Target: PTS sugar transporter subunit IIA from Oscillospiraceae, possibly a single domain of it.

Target sequence: MNEKVNELPGILILSHGPLCTAMIESAKMIVGETPNVTALPFRAEDDLEQYGLRANAIYSAMPEGSIVLYDLFSGTPFNQMMARCGGRPIDGLCGASLPVLLDALSMRECMSGDALVRALEESAHAGIVNVRTFMQDTLQV

Starting minibinder sequence: NQKEQREASLGFEQFSLKVLREIAKAGVEAGLSPEEIARTARPVLQELAKAFFRWFYEKFLKQ

Structure prediction before any mutation:
Amino acid sequence: MNEKVNELPGILILSHGPLCTAMIESAKMIVGETPNVTALPFRAEDDLEQYGLRANAIYSAMPEGSIVLYDLFSGTPFNQMMARCGGRPIDGLCGASLPVLLDALSMRECMSGDALVRALEESAHAGIVNVRTFMQDTLQV
Amino acid sequence: NQKEQREASLGFEQFSLKVLREIAKAGVEAGLSPEEIARTARPVLQELAKAFFRWFYEKFLKQ
């Protein structure tokens, strides 16, 4: 089991500003350590091309079956990652959140790449709960 | 009382993630697709979360 840490699928998190960094810190509060998880925040002063090249370089250095989580579909981090991928397939999911990251940390031990992203795409909706409806249906208040 | 609430919440958060991991491991071993695994896990985890919060509400918040 411990020899698998260096082979765990990586998770690269791209976001406007420090959201990605904060999500990792929050995940650590719950799971402790998050090996092979890397944040690359996009800052207002960043050069777009250099951001995309760096994001791709980080992803390319990660283990096979690594995935990318993006804050916003069609946002700058996503657009620049895709603009610089050179036609390489990239396994990733937009709409990243703490529940998505936690699910990825749990499931990456037995899934990777496309399989992991497909599972996350399905599981992501479970973390979206209408609180009023929940209170009415479960607590009858 | 804050210490007890914090421990209960963290314990459940960690337990819930462990349950997901074990369902995923069993599903992969059984040959289930990623979507089937997630669909199997979702109702289990949702019912656990509902049960946990009902207990938490009664124990700490109602009074």
């Amino acid at each position: 089991m411990n020899e698998k840490v260096n082979e765990l699928p990586g998770i690269l998190i791209l976001s406007h500003g420090p959201l990605c960094t904060a999500m990792i810190e929050s995940a650590k509060m719950i799971v402790g350590e998050t090996p092979n998880v890397t944040a690359l925040p996009f800052r207002a002063e960043d050069d777009l091309e250099q951001y995309g090249l760096r994001a791709n370089a980080i992803y390319s250095a990660m283990p096979e079956g690594s995935i990318v989580l993006y804050d916003l579909f069609s946002g700058t981090p996503f657009n620049q990652m895709m603009a610089r991928c050179g036609g390489r397939p990239i396994d990733g999911l937009c709409g990243a959140s703490l529940p998505v990251l936690l699910d990825a940390l749990s499931m990456r031990e037995c899934m990777s790449g496309d399989a992991l992203v497909r599972a996350l795409e399905e599981s992501a909706h479970a973390g979206i709960v209408n609180v009023r409806t929940f209170m009415q249906d479960t607590l009858q208040v | 009382n804050q210490k007890e609430q914090r421990e209960a919440s963290l314990g459940f958060e960690q337990f819930s993630l462990k349950v997901l991991r074990e369902i995923a491991k069993a599903g992969v071993e059984a040959g289930l697709s990623p979507e089937e695994i997630a669909r199997t896990a979702r109702p289990v985890l949702q019912e656990l979360a509902k049960a946990f919060f009902r207990w938490f509400y009664e124990k700490f918040l109602k009074q």

All structures and outcomes here were computed from predicted binding interfaces, and none was measured.

## Design 1: P34I

The starting binder served as the first template, the running best against which a new design was compared. Its P34, in helix 2, rested against the target's A115, R118 and A119. With P34I, the design came out behind in the prediction. No reliable binding pose emerged, so new contacts could not be assigned. Proline's compact ring may have suited this alanine-lined surface better than branched isoleucine.

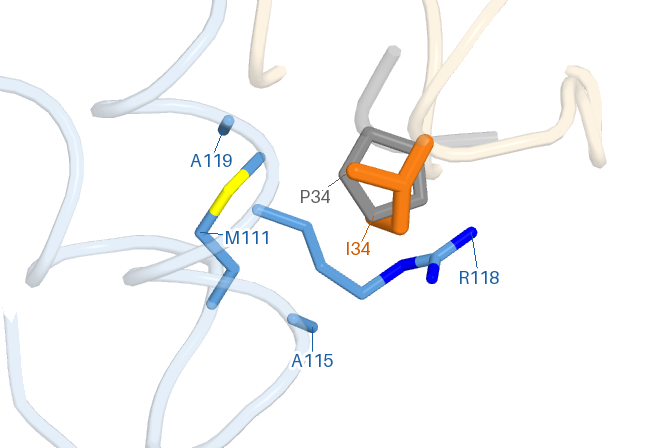
P34I beside the target's M111, A115, R118 and A119, with the old side chain gray, the new one orange and target residues blue. The close-ups each come from a single predicted structure, whose polar contacts are dashed; some don't hold up in repeat predictions, and the text doesn't count them.

## Design 2: R21Q+A38K

In helix 1, the binder's R21 lay against the target's S106 and formed a salt bridge with E109. Binder A38, in helix 2, touched target A119, E122 and S123. The prediction put this pair behind, and the binder could not be placed with confidence. Lysine may have been too long for the alanine's space, although its effect could not be separated from that of removing the arginine.

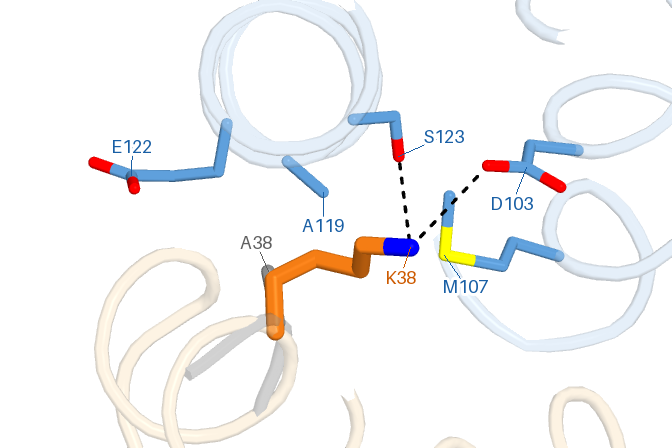
A38K with the target's D103, M107, A119, E122 and S123.

## Design 3: R21S+A38E

These replacements changed the same binder residues, R21 beside the target's S106 and E109, and A38 against its A119, E122 and S123. The design came out behind, again with an uncertain pose. Glutamate would have brought negative charge near target E122. Since both charges at position 38 had accompanied a setback, size was a plausible shared cause, though position 21 had also changed each time.

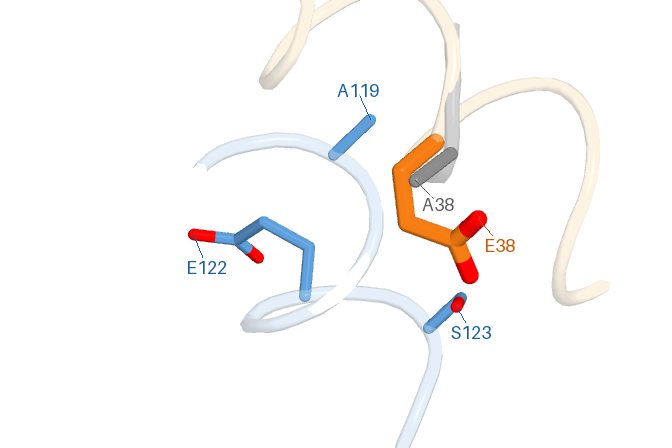
A38E with the target's A119, E122 and S123.

## Design 4: R21L

Binder R21, which touched the target's S106 and paired with E109, was now replaced alone. The design came out ahead in the prediction and became the template. L21 lay against E109 without a salt bridge. Target S106 exchanged its contact with binder L20 for one with L17, and binder V28 left target C110. The charge pair was evidently dispensable, perhaps because leucine favors a helix and could cover the nonpolar stem of the glutamate.

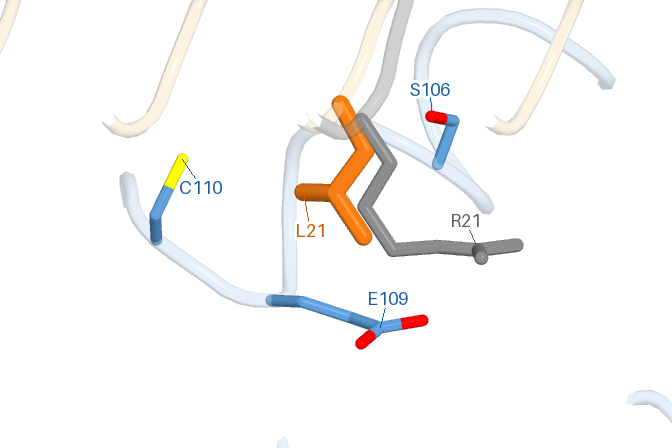
R21L with the target's S106, E109 and C110.

## Design 5: L20F+F53Y

The binder's L20, in helix 1, sat against the target's D103 and M107, while its F53, in helix 2, met F134 and L139. Together, the replacements fell behind the template. F20 kept both partners and reached target S123, but Y53 retained only F134. Binder L17 also lost its packing on target S106, and binder I37 left target M111. The larger ring may have wedged the surfaces apart, or the added hydroxyl may have suited a hydrophobic patch poorly.

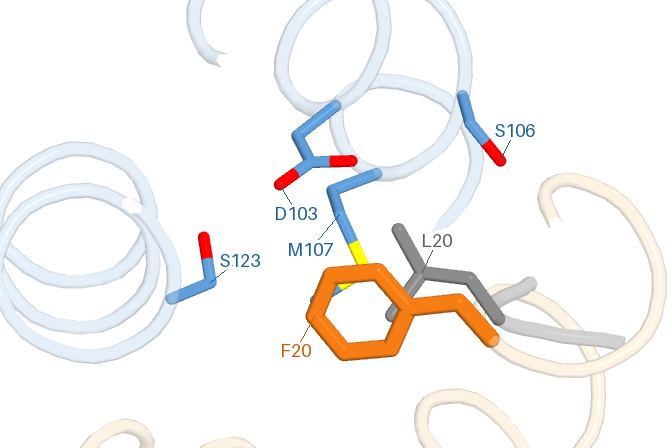
L20F with the target's D103, S106, M107 and S123.

## Design 6: L20M

This replacement changed only binder L20, the neighbor of target D103 and M107. Methionine came out behind. It kept M107 but lost D103, and binder R54 no longer packed against target T138. Hydrophobicity alone seemed insufficient here, and leucine's branched shape probably fitted better than a flexible, unbranched chain.

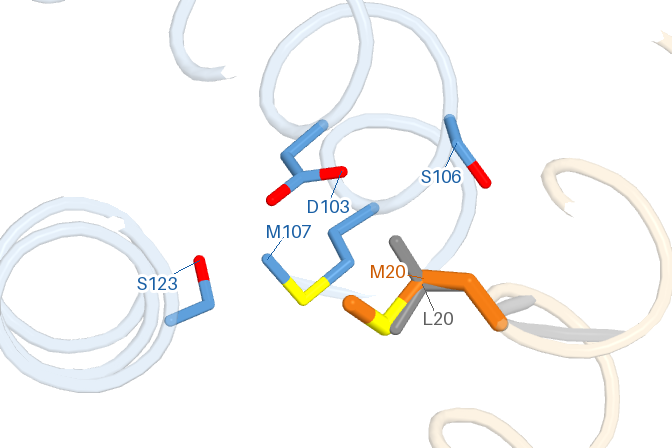
L20M with the target's D103, S106, M107 and S123.

## Design 7: Q14L+R39Q

Binder Q14, in helix 1, made a hydrogen bond to the backbone of target I30. Binder R39, in helix 2, formed a salt bridge with target E122. The prediction placed the design behind the template. L14 packed against target I30 and V31, binder L10 reached I30, and Q39 still touched E122. The added nonpolar contact apparently did not make up for giving up the hydrogen bond and the charge pair, though which mattered more was unresolved.

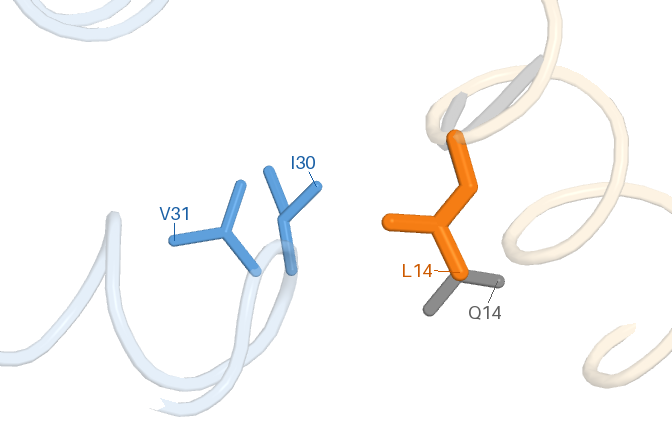
Q14L with the target's I30 and V31.

## Design 8: R6Q

R6, early in the binder's helix 1, had no lasting contact with the target. R6Q came out ahead and was carried into the template. Q6 made no steady contact either, but binder L10 settled against target I30, while binder K50 lost its packing on target F134. Any benefit was presumably indirect, and these shifts did not clearly explain it.

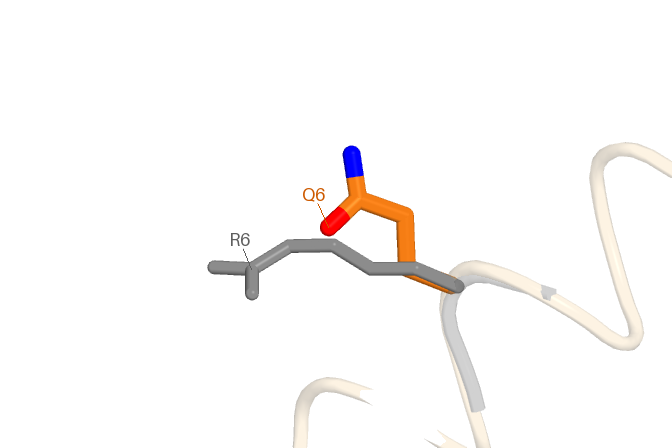
R6Q, with no target residue near enough to be drawn.

## Design 9: L20P+I37L

Binder L20 touched the target's D103 and M107, and binder I37, in helix 2, touched M111 in a target loop. This design landed far behind in the prediction, with no dependable pose. Proline was the likelier cause, since it lacks the backbone hydrogen needed within a helix and would also have removed leucine's packing. The conservative I37L was not tested alone.

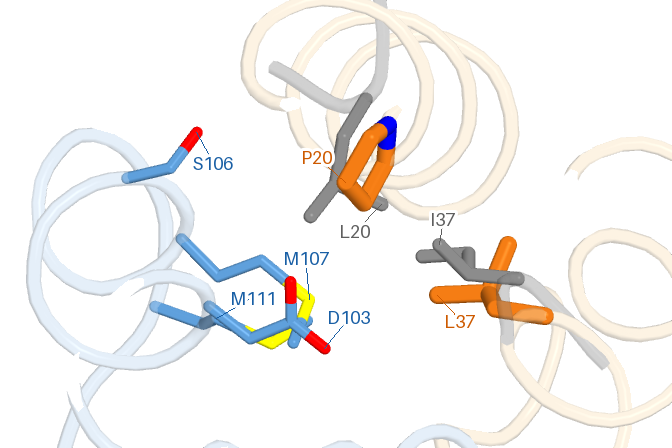
L20P+I37L with the target's D103, S106, M107 and M111.

## Design 10: L21G

The binder's L21 lay against target E109, and a backbone hydrogen bond linked it to target S106. With glycine there, the design came out behind. The hydrogen bond survived, but the E109 contact went. Binder L10 and E13 left target I30, and binder K25 left C110, although binder L20 and V28 regained S106 and C110, respectively. Changes spread so widely suggested that flexible glycine had loosened helix 1.

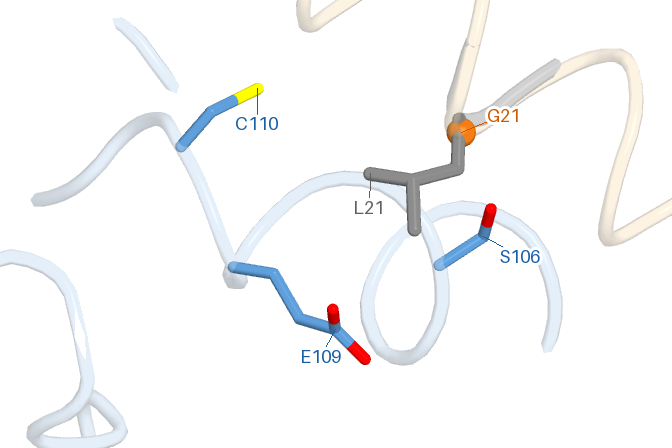
L21G with the target's S106, E109 and C110.

## Design 11: P34W+R54E

In helix 2, binder P34 rested on the target's A115, R118 and A119, while binder R54 only grazed T138 and L139. The prediction left this pair far behind and gave no trustworthy pose. Together with P34I, this suggested little room for bulk at position 34. The charge reversal at position 54 could also have contributed.

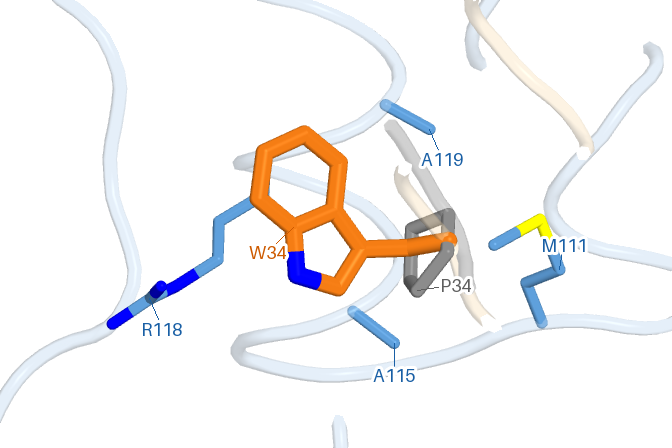
P34W with the target's M111, A115, R118 and A119.

## Design 12: Q14I+K50Q

Binder Q14 supplied the hydrogen bond to the target's I30 backbone, and binder K50, in helix 2, brushed F134 and T138. The design came out behind. I14 made only faint contact with I30, while Q50 packed against F134. Like leucine, isoleucine has no side-chain hydrogen-bond donor. That offered a common explanation for both setbacks involving position 14, although each included a second replacement.

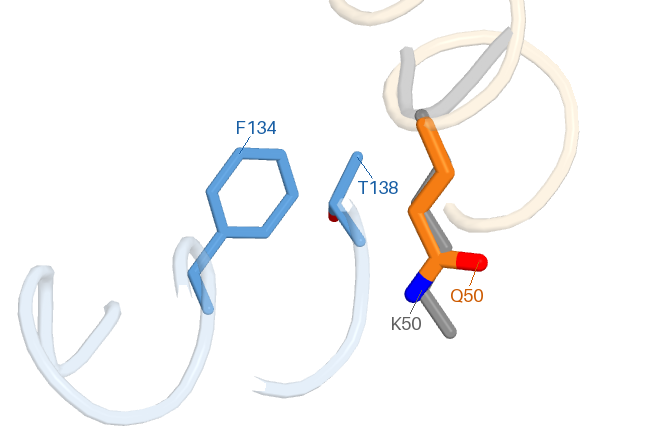
K50Q with the target's F134 and T138.

## Design 13: P43K+Q46E

Both positions lay in the binder's helix 2, where P43 had no steady target partner and Q46 just reached target A126. This pair came out ahead in the prediction, and both replacements joined the template. Neither new residue held a target contact, but binder R42 regained its packing on A126. Removing a mid-helix proline may have regularized the helix, and K43 and E46 were suitably spaced to attract each other. Neither could be credited alone.

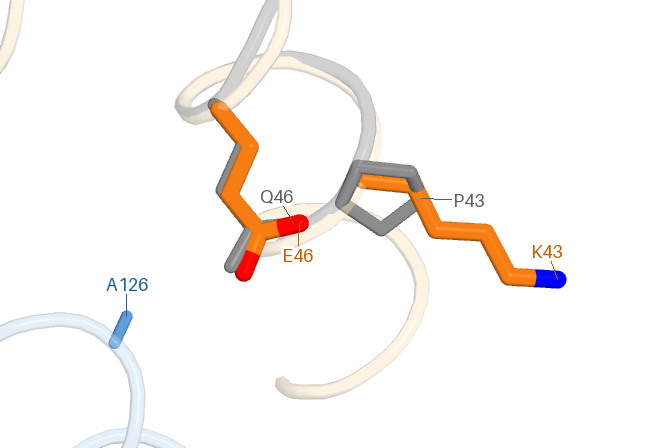
P43K+Q46E with the target's A126.

## Design 14: T40I

Binder T40, in helix 2, made no persistent contact with the target. T40I came out about level, so the template stayed as it was. Isoleucine found no steady partner either, which probably explained why the extra hydrophobicity made little difference.

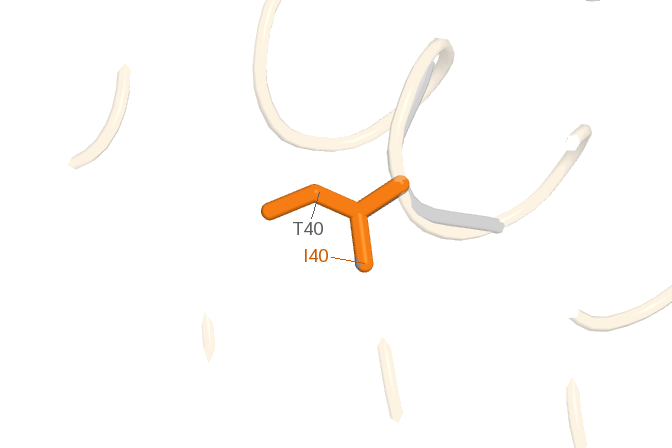
T40I, with no target residue close enough to show.

## Design 15: E13Q+A49Q

The binder's E13, in helix 1, lay against target I30, while A49, in helix 2, had no regular target contact. The prediction put the design ahead, and it became the template. Q13 only skimmed I30, and Q49 made no steady contact. Removing a charge beside a hydrophobic residue might have helped, but the contacts did not account for the gain or show which replacement produced it.

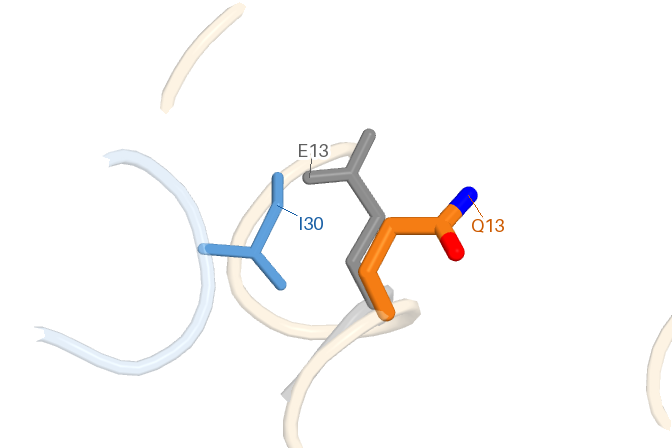
E13Q with the target's I30.

## Design 16: E29A

E29, in the binder's helix 1, had no sustained contact with the target. E29A finished roughly even with the template and was not kept. Alanine likewise stayed clear of the target, and a new contact between binder R42 and target H125 brought no evident benefit. The charge at position 29 seemed to matter little.

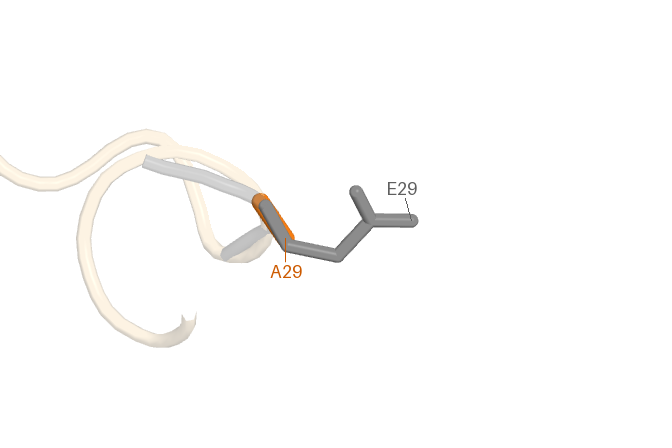
E29A, with no target residue within drawing range.

## Design 17: L10F+E35D

Binder L10, in helix 1, packed against target I30, and binder E35, in helix 2, formed a salt bridge with target R118. The design came out far behind. F10 merely brushed target M29, and D35 had only marginal contact with R118 and E122. Target E122 switched its salt bridge from binder R39 to R42, which also touched target H125, and binder L21 lost its hydrogen bond to target S106. Aspartate probably lacked the reach for R118 despite its matching charge, though the bulkier F10 may have shared responsibility.

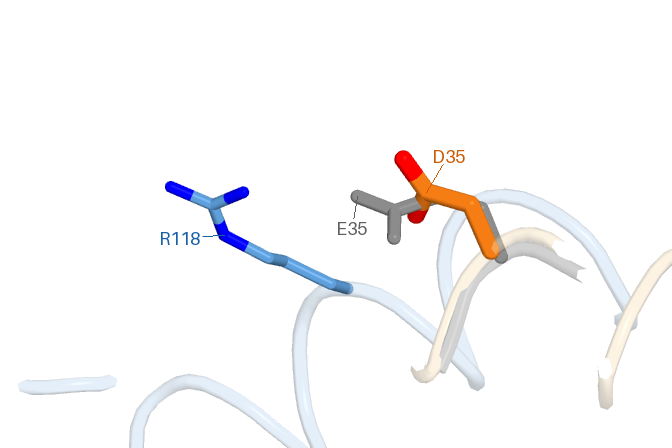
E35D with the target's R118.

## Design 18: K25L+K50E

The binder's K25, in helix 1, touched target C110, and its K50 touched target T138. In the prediction, this pair fell far behind. L25 and E50 kept those partners, while binder F53 lost target M135 and binder R42 gained target H125. Such modest shifts did not explain so large a drop. Removing both positive charges and adding a negative one may have been unfavorable against a target rich in acidic residues.

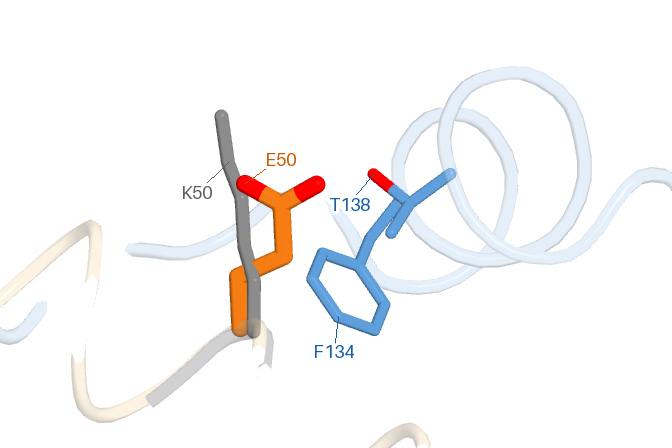
K50E with the target's F134 and T138.

## Design 19: L21A+A38G

Binder L21 touched target E109 and shared a backbone hydrogen bond with S106, while binder A38 rested on target A119 and E122. The design came out about even, leaving the template unchanged. A21 kept only the hydrogen bond, and G38 grazed target A119, E122 and S123. Binder L20 and R42 gained target S106 and H125, respectively, and binder P34 traded target A119 for M111. Binder V28 left M111, and the salt bridge from binder R39 to target E122 disappeared. Alanine may have supported helix 1 where glycine had not, and position 38 seemed to tolerate shrinking, though the two effects could have offset each other.

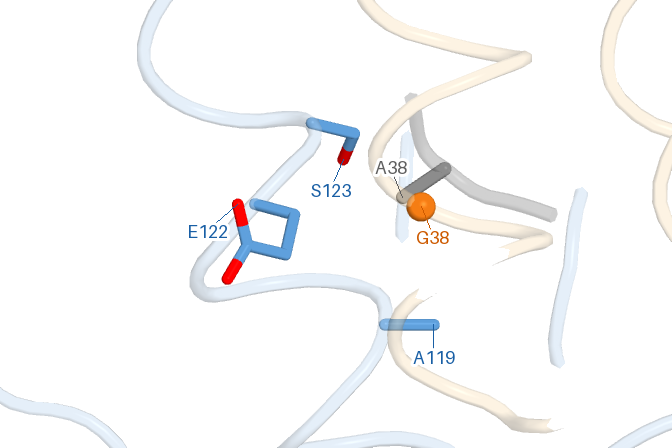
A38G with the target's A119, E122 and S123.

## The final design

Design 15 was the best overall, carrying R6Q+E13Q+R21L+P43K+Q46E+A49Q. It came out far ahead of the starting binder in the prediction, with a confidently modelled interface.

Final sequence: NQKEQQEASLGFQQFSLKVLLEIAKAGVEAGLSPEEIARTARKVLEELQKAFFRWFYEKFLKQ

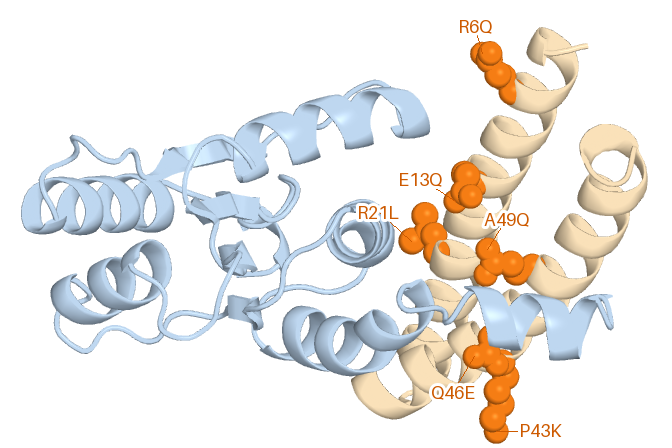
The final complex, with the target pale blue, the binder pale orange and side chains that differ from the start shown as orange spheres.

## What this target wants from a binder

Along binder helix 1, the predictions favored a largely nonpolar face, with L17, L20, L21, A24, K25 and V28 covering the target's stretch from L102 to M111. Leucine was preferred over methionine at position 20, and designs with phenylalanine or proline there also fell behind. Position 21 appeared to need a helix-friendly residue such as leucine more than a salt bridge. At target I30, the favored arrangement was binder L10 for packing and Q14 for a hydrogen bond to the target backbone.

Along helix 2, the predictions favored compact residues at binder positions 34 and 38, both facing target A119, with I37 against target M111. The best design kept salt bridges from binder E35 to target R118 and from binder R39 to target E122, though the latter was absent from a design that came out level. Binder R42 met target A126. Binder F53 and Y57 covered the hydrophobic patch of target F134, M135 and L139, with binder K50 against target T138 and binder R54 hydrogen-bonded to its backbone.

The predictions argued against bulk at binder positions 34 and 38, proline within the helices, glycine at 21, a nonpolar residue at 14, a shorter acid at 35 and losing the lysines at 25 and 50 together. Much of that evidence came from paired replacements and remained tentative for individual positions. Most of the retained replacements made little or no target contact, so the predictions also favored tuning the residues around the interface while preserving its core.